Client: What surface does this minibinder cover on its target, a DUF86 domain-containing protein from Bacteroidales?

Target sequence: MYDLELIMNGLRNIEKSLLHILDRTSWIETVDDFLKTPLGVDALDITAIRLMAVGEEIKKIEKLSKGELLSQYSEIEWKNIMGFRDFIAHAYFYIDAAVVFDTVQNNIHPLLATIQQIIADLQEYDKE

Starting binder: SSELLVNIGEAVIDDYIGIGEAQGNEANVRELERIKEKLLATESEGEILAVFQEMRRHVLANF

Predicted structure:
């Protein structure tokens, strides 16, 4: 069995990041909302950085679990999430807010639901 | 956590330093190294985000 404490810590960090993204983007309805005001640009910055961090935490969990945990939750294309650092960094630094916006719109809710399910499943098995 | 954000920033800055070195742009590399030093010295999430904003401005202006 993997180091559940380290994996759980990583999962909770991902959950926190996803919840922060949802909170900070709750008023973002279009790509232009990221670009027209300082508040929107701050939301873009925060979202991009946290998406990159999510990708790296997923890589860490994949290594810690030797590929045996995330593969059980195939509804998420984990290789895409693990690519967030390079993918989002490129979009963020060249101000392609549409890529960041689409990533939030398409990925955040299913990813959050799955992360929360993994946490719940691991807590059930670790009854201590 | 703040450590994860710092690690992300360091990896991204190192990628751009490599590009600047391949281009022979010594001033660009020195500025990226200065930004990296600021990142490694941060003590809060707010400071980390400010460094990312500075990094973005630099990359947009020079790449």
């Amino acid at each position: 069995m993997y180091d559940l404490e380290l994996i759980m810590n990583g999962l909770r960090n991902i959950e926190k990041s996803l919840l922060h993204i949802l909170d900070r983007t709750s008023w973002i309805e279009t790509v232009d909302d990221f670009l027209k005001t300082p508040l929107g640009v701050d939301a873009l910055d925060i979202t991009a950085i946290r998406l990159m961090a999510v990708g790296e935490e997923i890589k860490k969990i994949e290594k810690l679990s030797k590929g045996e945990l995330l593969s059980q939750y195939s509804e998420i294309e984990w290789k895409n999430i693990m690519g967030f650092r390079d993918f989002i960094a490129h979009a963020y630094f060249y101000i392609d807010a549409a890529v960041v916006f689409d990533t939030v719109q398409n990925n955040i809710h299913p990813l959050l639901a799955t992360i929360q399910q993994i946490i719940a499943d691991l807590q059930e098995y670790d009854k201590e | 956590s703040s450590e994860l954000l710092v690690n992300i920033g360091e990896a991204v800055i190192d990628d751009y330093i490599g590009i600047g070195e391949a281009q022979g742009n010594e001033a660009n590399v020195r500025e990226l190294e200065r930004i990296k030093e600021k990142l490694l010295a941060t003590e809060s999430e707010g400071e980390i985000l400010a460094v990312f904003q500075e990094m973005r401005r630099h990359v947009l202006a020079n790449f």

Consultant: Its first and third helices cover a helical face, where hydrophobic side chains lie among charged ones, and a neighboring aromatic loop. All structures and binding outcomes here come from computational predictions of the interface, not from measurements.

Client: What does S2D/A11M do to the starting binder?

Consultant: Binder S2, in a loop, has no consistent partner, while A11 in helix 1 touches target R85. Predicted affinity rises, making this mutant the current lead. M11 reaches target E56 as well as R85, and D2 forms no lasting contact. The longer methionine may explain the gain, though neither mutation is isolated.

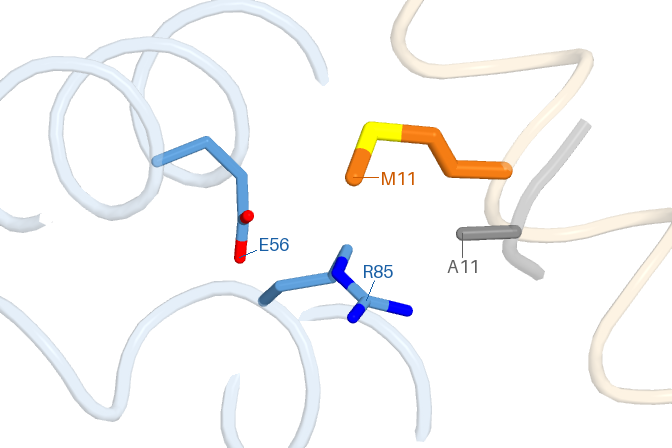
A11M beside target E56 and R85, with the old side chain gray, the new one orange and target residues blue. These views use one predicted model apiece and draw its polar contacts as dashes; the text goes by what most predictions agree on, which may be fewer bonds.

Client: What about F52Y on that background?

Consultant: Binder F52, in helix 3, rests against target I49. The mutation is predicted to weaken binding greatly, and the binder cannot be placed reliably. Perhaps the added hydroxyl is costly to bury in hydrophobic surroundings.

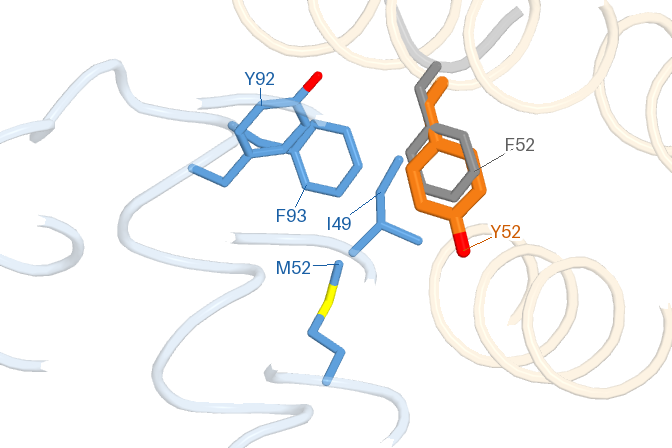
F52Y with target I49, M52, Y92 and F93.

Client: And L5F/E45R?

Consultant: L5 in binder helix 1 touches target I49 and R50. E45 in helix 3 forms a salt bridge with target R24 and touches I46. The predicted effect is negative, with no dependable arrangement to inspect. Arginine could repel the target's arginines, but the bulkier phenylalanine may also contribute.

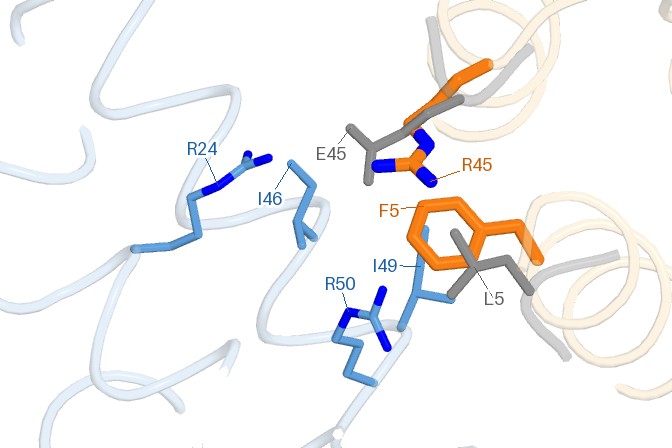
L5F/E45R with target R24, I46, I49 and R50.

Client: How does G9L fare?

Consultant: Binder G9, in helix 1, has no regular contact with the target. Predicted affinity rises sharply, and G9L joins the current lead. L9 meets target I49, while binder F52 adds contacts with target D45, F93 and I95. Leucine probably fills an empty space, and it also favors a helix more than glycine does.

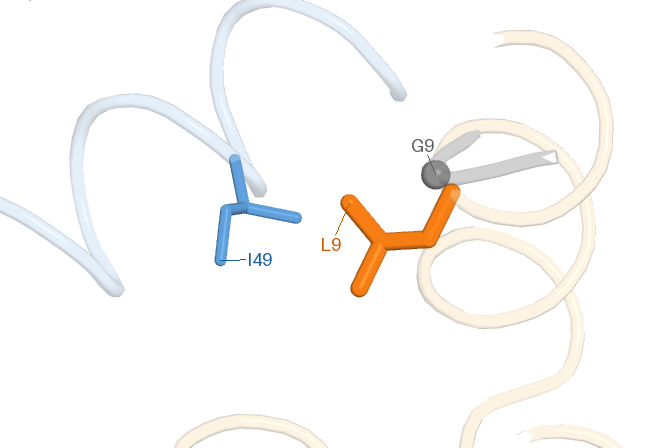
G9L beside target I49.

Client: What happens with F52W/Q53K?

Consultant: Binder F52 now sits among target D45, I49, F93 and I95, and its neighbor Q53 hydrogen-bonds to target D42 and D45. The pair is expected to reduce affinity. W52 adds target Y92 and K53 forms salt bridges with both aspartates, but binder R56 trades its bridge to D45 for a hydrogen bond to the F93 backbone. Crowding or competition for D45 might outweigh the additions.

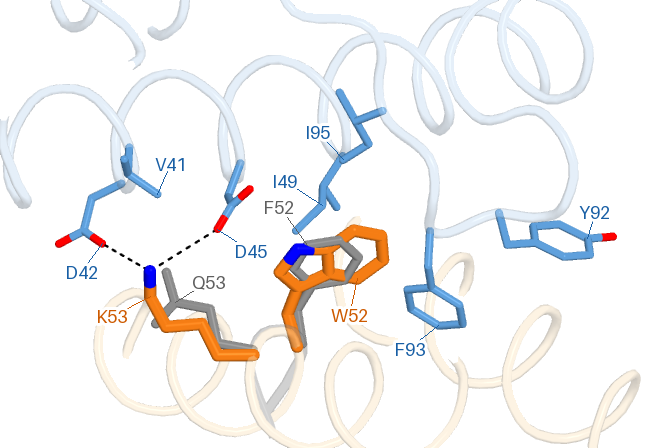
F52W/Q53K with target D42, D45, I49, Y92, F93 and I95.

Client: And F52I?

Consultant: This removes the ring lying between target D45, I49, F93 and I95. Predicted affinity falls steeply. I52 touches target D45 and Y92 but loses the other partners, suggesting that a shorter, branched side chain cannot span the gap between the target's helix and loop.

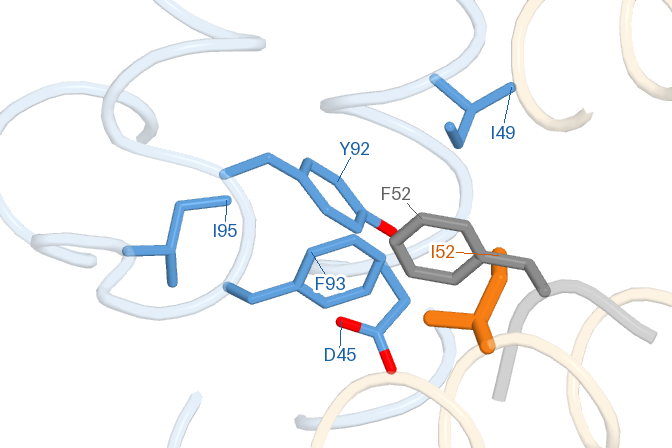
F52I with target D45, I49, Y92, F93 and I95.

Client: What does E45W do?

Consultant: In the current lead, E45 pairs with target R24 and R50 and touches I46. The predicted effect is strongly negative. W45 lies against target H20 and I46, but the salt bridges disappear and binder L9 loses target I49. Hydrophobic bulk seems a poor substitute for an acid beside these arginines.

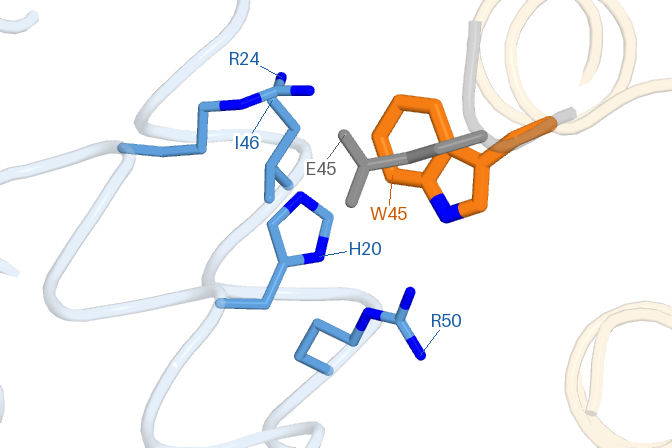
E45W with target H20, R24, I46 and R50.

Client: How about L49F?

Consultant: Binder L49, in helix 3, nestles against target D42, D45 and I46. This mutation is expected to reduce affinity substantially. F49 has the same partners, so the contacts alone do not explain the result.

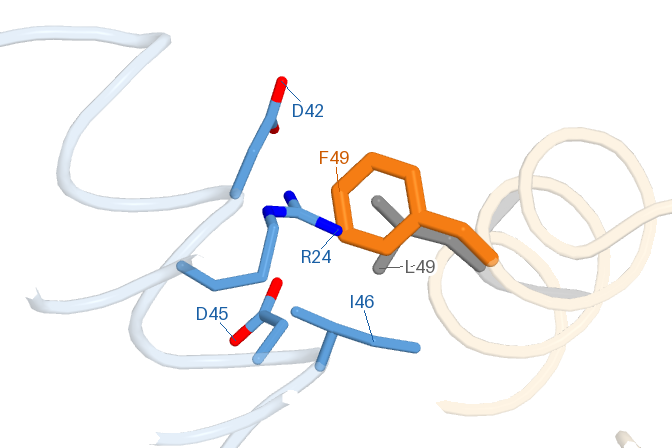
L49F with target R24, D42, D45 and I46.

Client: What is the result for D15K/Y16F?

Consultant: Both sit in binder helix 1. D15 hydrogen-bonds to target Y92, while Y16 bonds to the backbone of target A91 and touches F93. Predicted affinity falls a long way. K15 has no stable partner, and F16 touches Y92 and F93 without the backbone bond. Losing polar links to the loop is a plausible cause, though this mutant cannot tell us which matters.

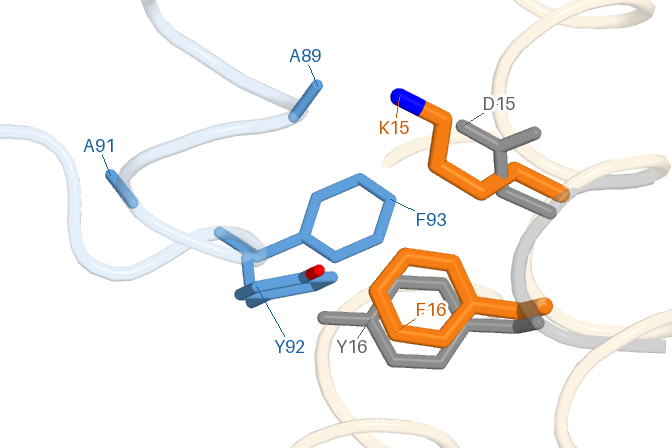
D15K/Y16F with target A89, A91, Y92 and F93.

Client: And M55I?

Consultant: M55, in binder helix 3, leans on target F93. Predicted affinity is about the same, so the current lead stays. I55 keeps that contact, which may be enough here. The salt bridges from binder E45 to target R50 and binder R56 to target D45 drop out, hinting that not every polar link is essential.

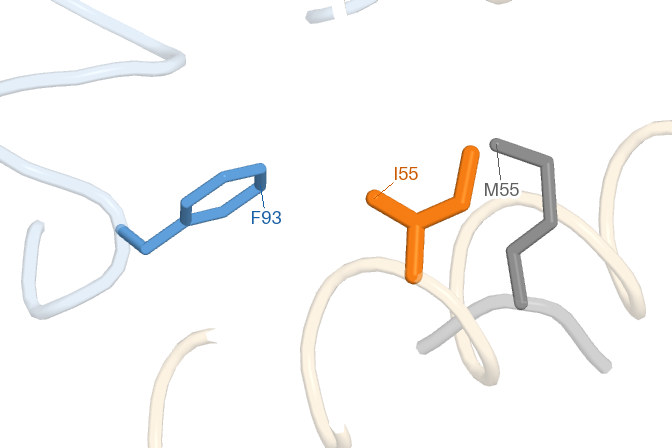
M55I beside target F93.

Client: What about F52W by itself?

Consultant: The original ring again contacts target D45, I49, F93 and I95. Tryptophan is predicted to weaken binding severely. It keeps D45 and I49 but exchanges F93 and I95 for target M52 and Y92, so the larger ring probably sits differently. The milder loss with F52W/Q53K suggests that lysine partly compensates in that setting.

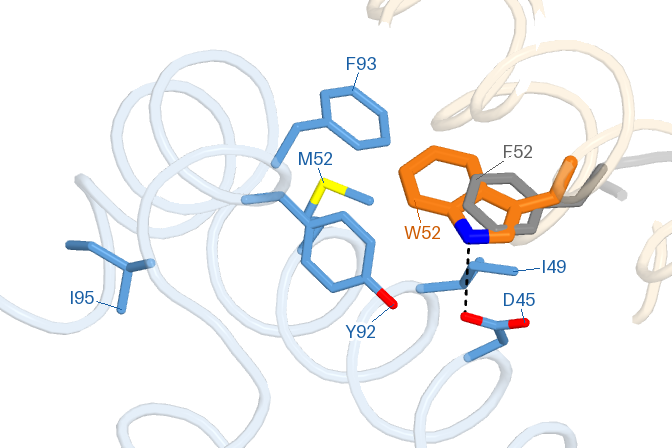
F52W with target D45, I49, M52, Y92, F93 and I95.

Client: How does L49N compare with the current lead?

Consultant: The binder's leucine covers target D42, D45 and I46. Predicted affinity falls markedly. N49 hydrogen-bonds to D42 and still touches I46, but loses D45, as does the salt bridge from binder R56. Together with L49F, this suggests that the site favors both leucine's shape and its hydrophobicity.

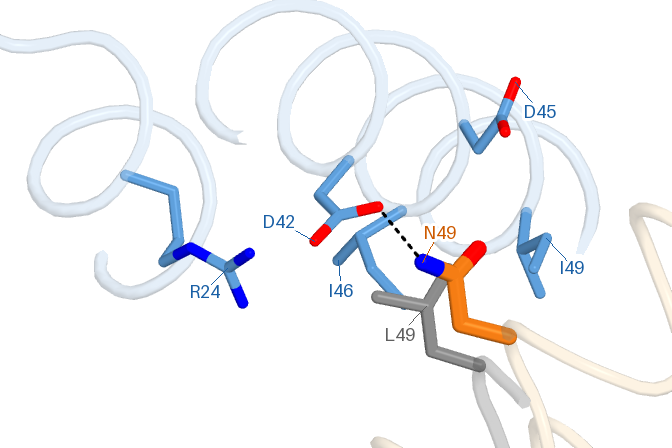
L49N with target R24, D42, D45, I46 and I49.

Client: What does I8F do?

Consultant: Binder I8, in helix 1, contacts target M52, A53, E56 and R85. The mutation is predicted to strengthen binding greatly and is carried into the current lead. F8 gives up R85 but adds target I49 and Y92. Binder Y16 also reaches Y92, and binder E3 hydrogen-bonds to target N13. The ring likely connects the hydrophobic patch on the target's helix with its aromatic loop.

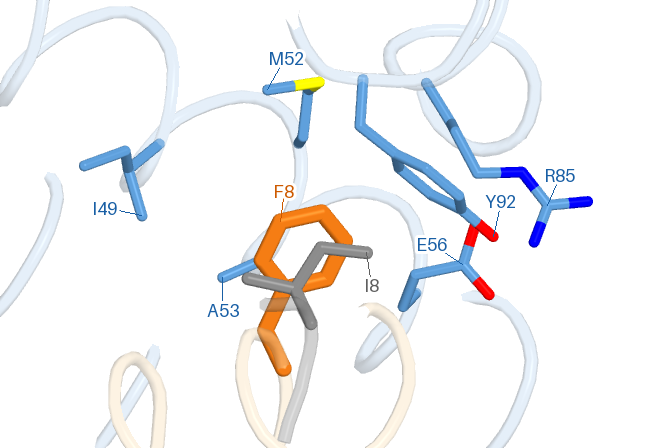
I8F with target I49, M52, A53, E56, R85 and Y92.

Client: And L4W?

Consultant: L4, early in binder helix 1, fits among target N13, I14, A53, V54 and E57. The predicted effect is negative. W4 gains target S17 but loses I14 and E57, while binder L5 and M11 lose target I49 and E56, respectively. The large ring may nudge the helix out of position.

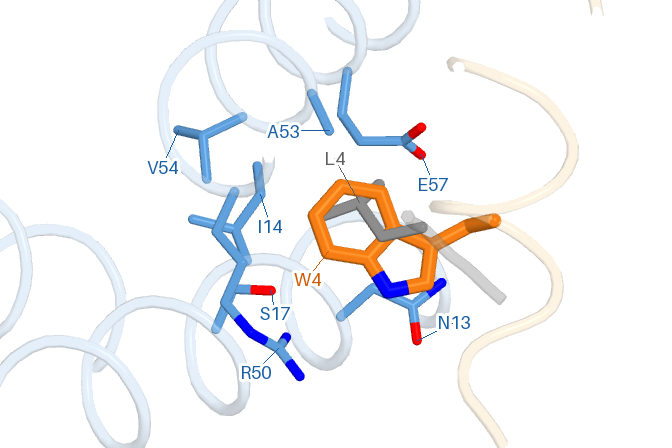
L4W with target N13, I14, S17, A53, V54 and E57.

Client: What happens with E45I/R56I?

Consultant: These helix 3 residues both form salt bridges, E45 with target R24 and R50, and R56 with target D45. They also touch target I46 and F93, respectively. The pair is expected to reduce affinity sharply. The isoleucines retain I46 and F93 but cannot pair with charges. Losing all those bridges together is a likely cause, although each mutation's share is unknown.

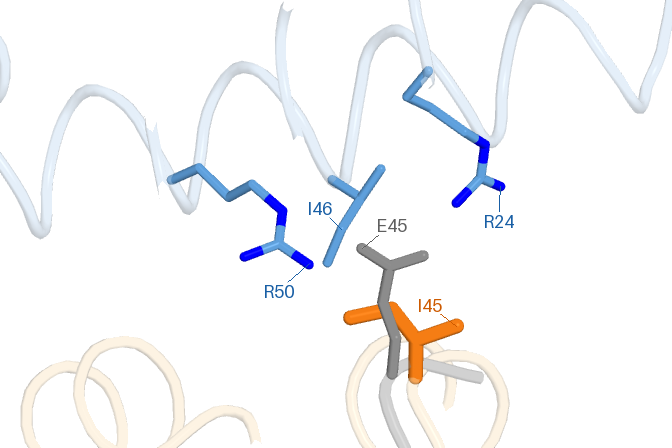
E45I with target R24, I46 and R50.

Client: How does Y16F/M55L fare?

Consultant: Binder Y16 bonds to the target's A91 backbone and lies against Y92 and F93, and binder M55 also meets F93. The predicted effect is roughly neutral, and neither mutation is kept. Both new residues preserve the aromatic contacts, so the lost hydrogen bond looks dispensable. That points toward D15K as the trouble in D15K/Y16F, though the backgrounds differ.

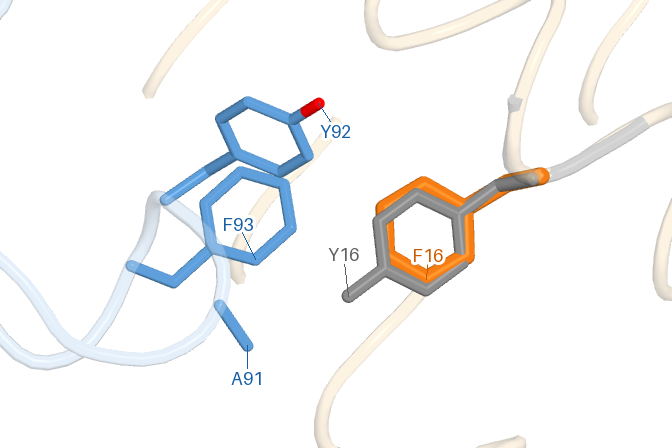
Y16F with target A91, Y92 and F93.

Client: What about M11K/L60M?

Consultant: Binder M11 now touches target E56 and Y92, and L60, late in helix 3, touches target Y94. Predicted affinity hardly moves, leaving the current lead in place. M60 keeps Y94, while K11 has no persistent contact. M11's contacts may matter little in this background, or the two mutations may offset each other.

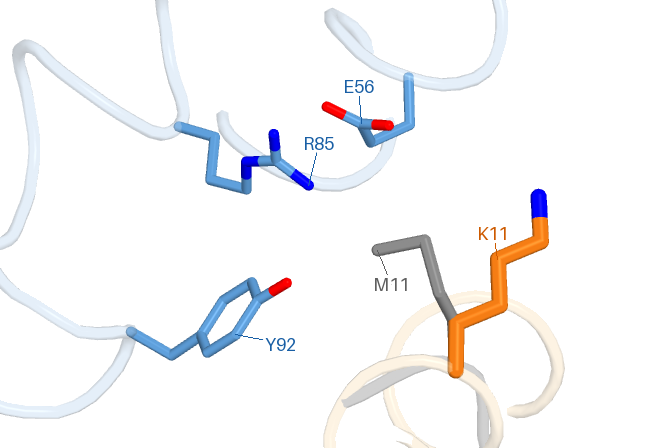
M11K with target E56, R85 and Y92.

Client: And L5F/F8W?

Consultant: Binder L5 lies against target I49 and R50, and F8 against target I49, M52, A53, E56 and Y92. The combination is predicted to weaken binding considerably. F5 keeps its partners, but W8 loses E56, and binder L9 and M11 lose I49 and E56, respectively. Two enlarged side chains may overcrowd this face of helix 1, though neither can be blamed alone.

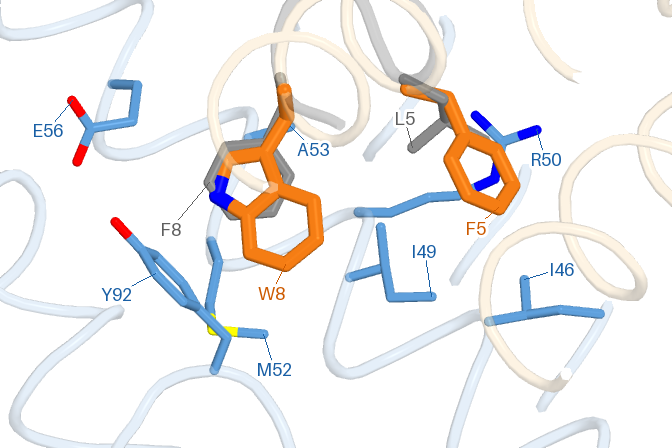
L5F/F8W with target I49, R50, M52, A53, E56 and Y92.

Client: What does N25S/M55L do?

Consultant: N25, in a binder loop, has no settled target contact, and M55 rests on target F93. Predicted affinity is essentially unchanged, so the current lead stands. S25 remains unengaged and L55 still meets F93, consistent with position 55 accepting several similarly sized hydrophobic residues.

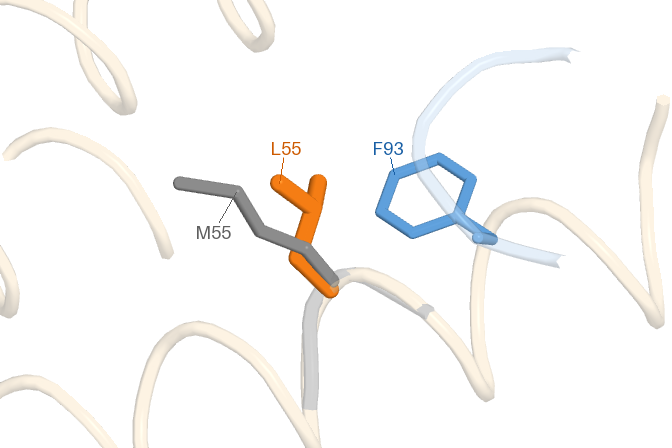
M55L beside target F93.

Client: Which design ranks highest overall?

Consultant: The S2D/I8F/G9L/A11M mutant, with a confidently modelled interface and predicted affinity far above that of the starting binder.

Its sequence is: SDELLVNFLEMVIDDYIGIGEAQGNEANVRELERIKEKLLATESEGEILAVFQEMRRHVLANF

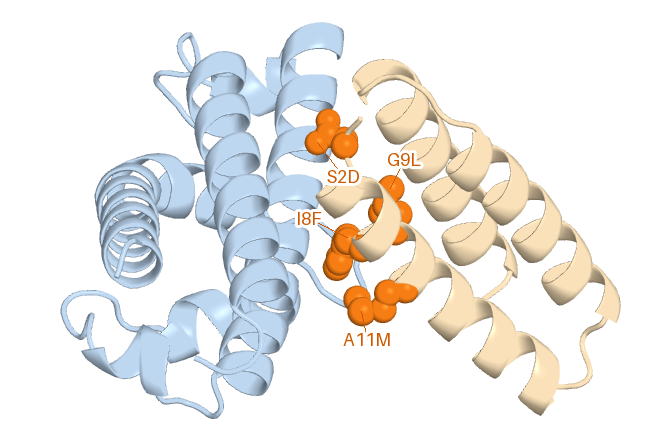
The whole final complex, with the target pale blue, the binder pale orange and side chains that differ from the start as orange spheres.

Client: So what does this target want from a binder?

Consultant: The predictions favor closely fitted hydrophobic side chains over target I49, M52 and A53 and the loop bearing Y92 and F93. On binder helix 1, phenylalanine at 8 and leucine at 9 give the clearest gains, and leucine is preferred to tryptophan at 4. On helix 3, phenylalanine at 52 ranks far above tyrosine, isoleucine and tryptophan, and leucine at 49 far above phenylalanine and asparagine.

Around that core, they favor complementary polar residues, especially binder E45 facing target R24 and R50. Binder R56 near target D45 and binder D15 near target Y92 also look worth keeping, although that evidence comes from paired mutations. Binder positions 11, 16, 25, 55 and 60 appear more tolerant of the substitutions tried. The predictions argue against enlarging side chains that already fit, putting polar groups at binder positions 49 or 52, and removing the acid that faces the target's arginines.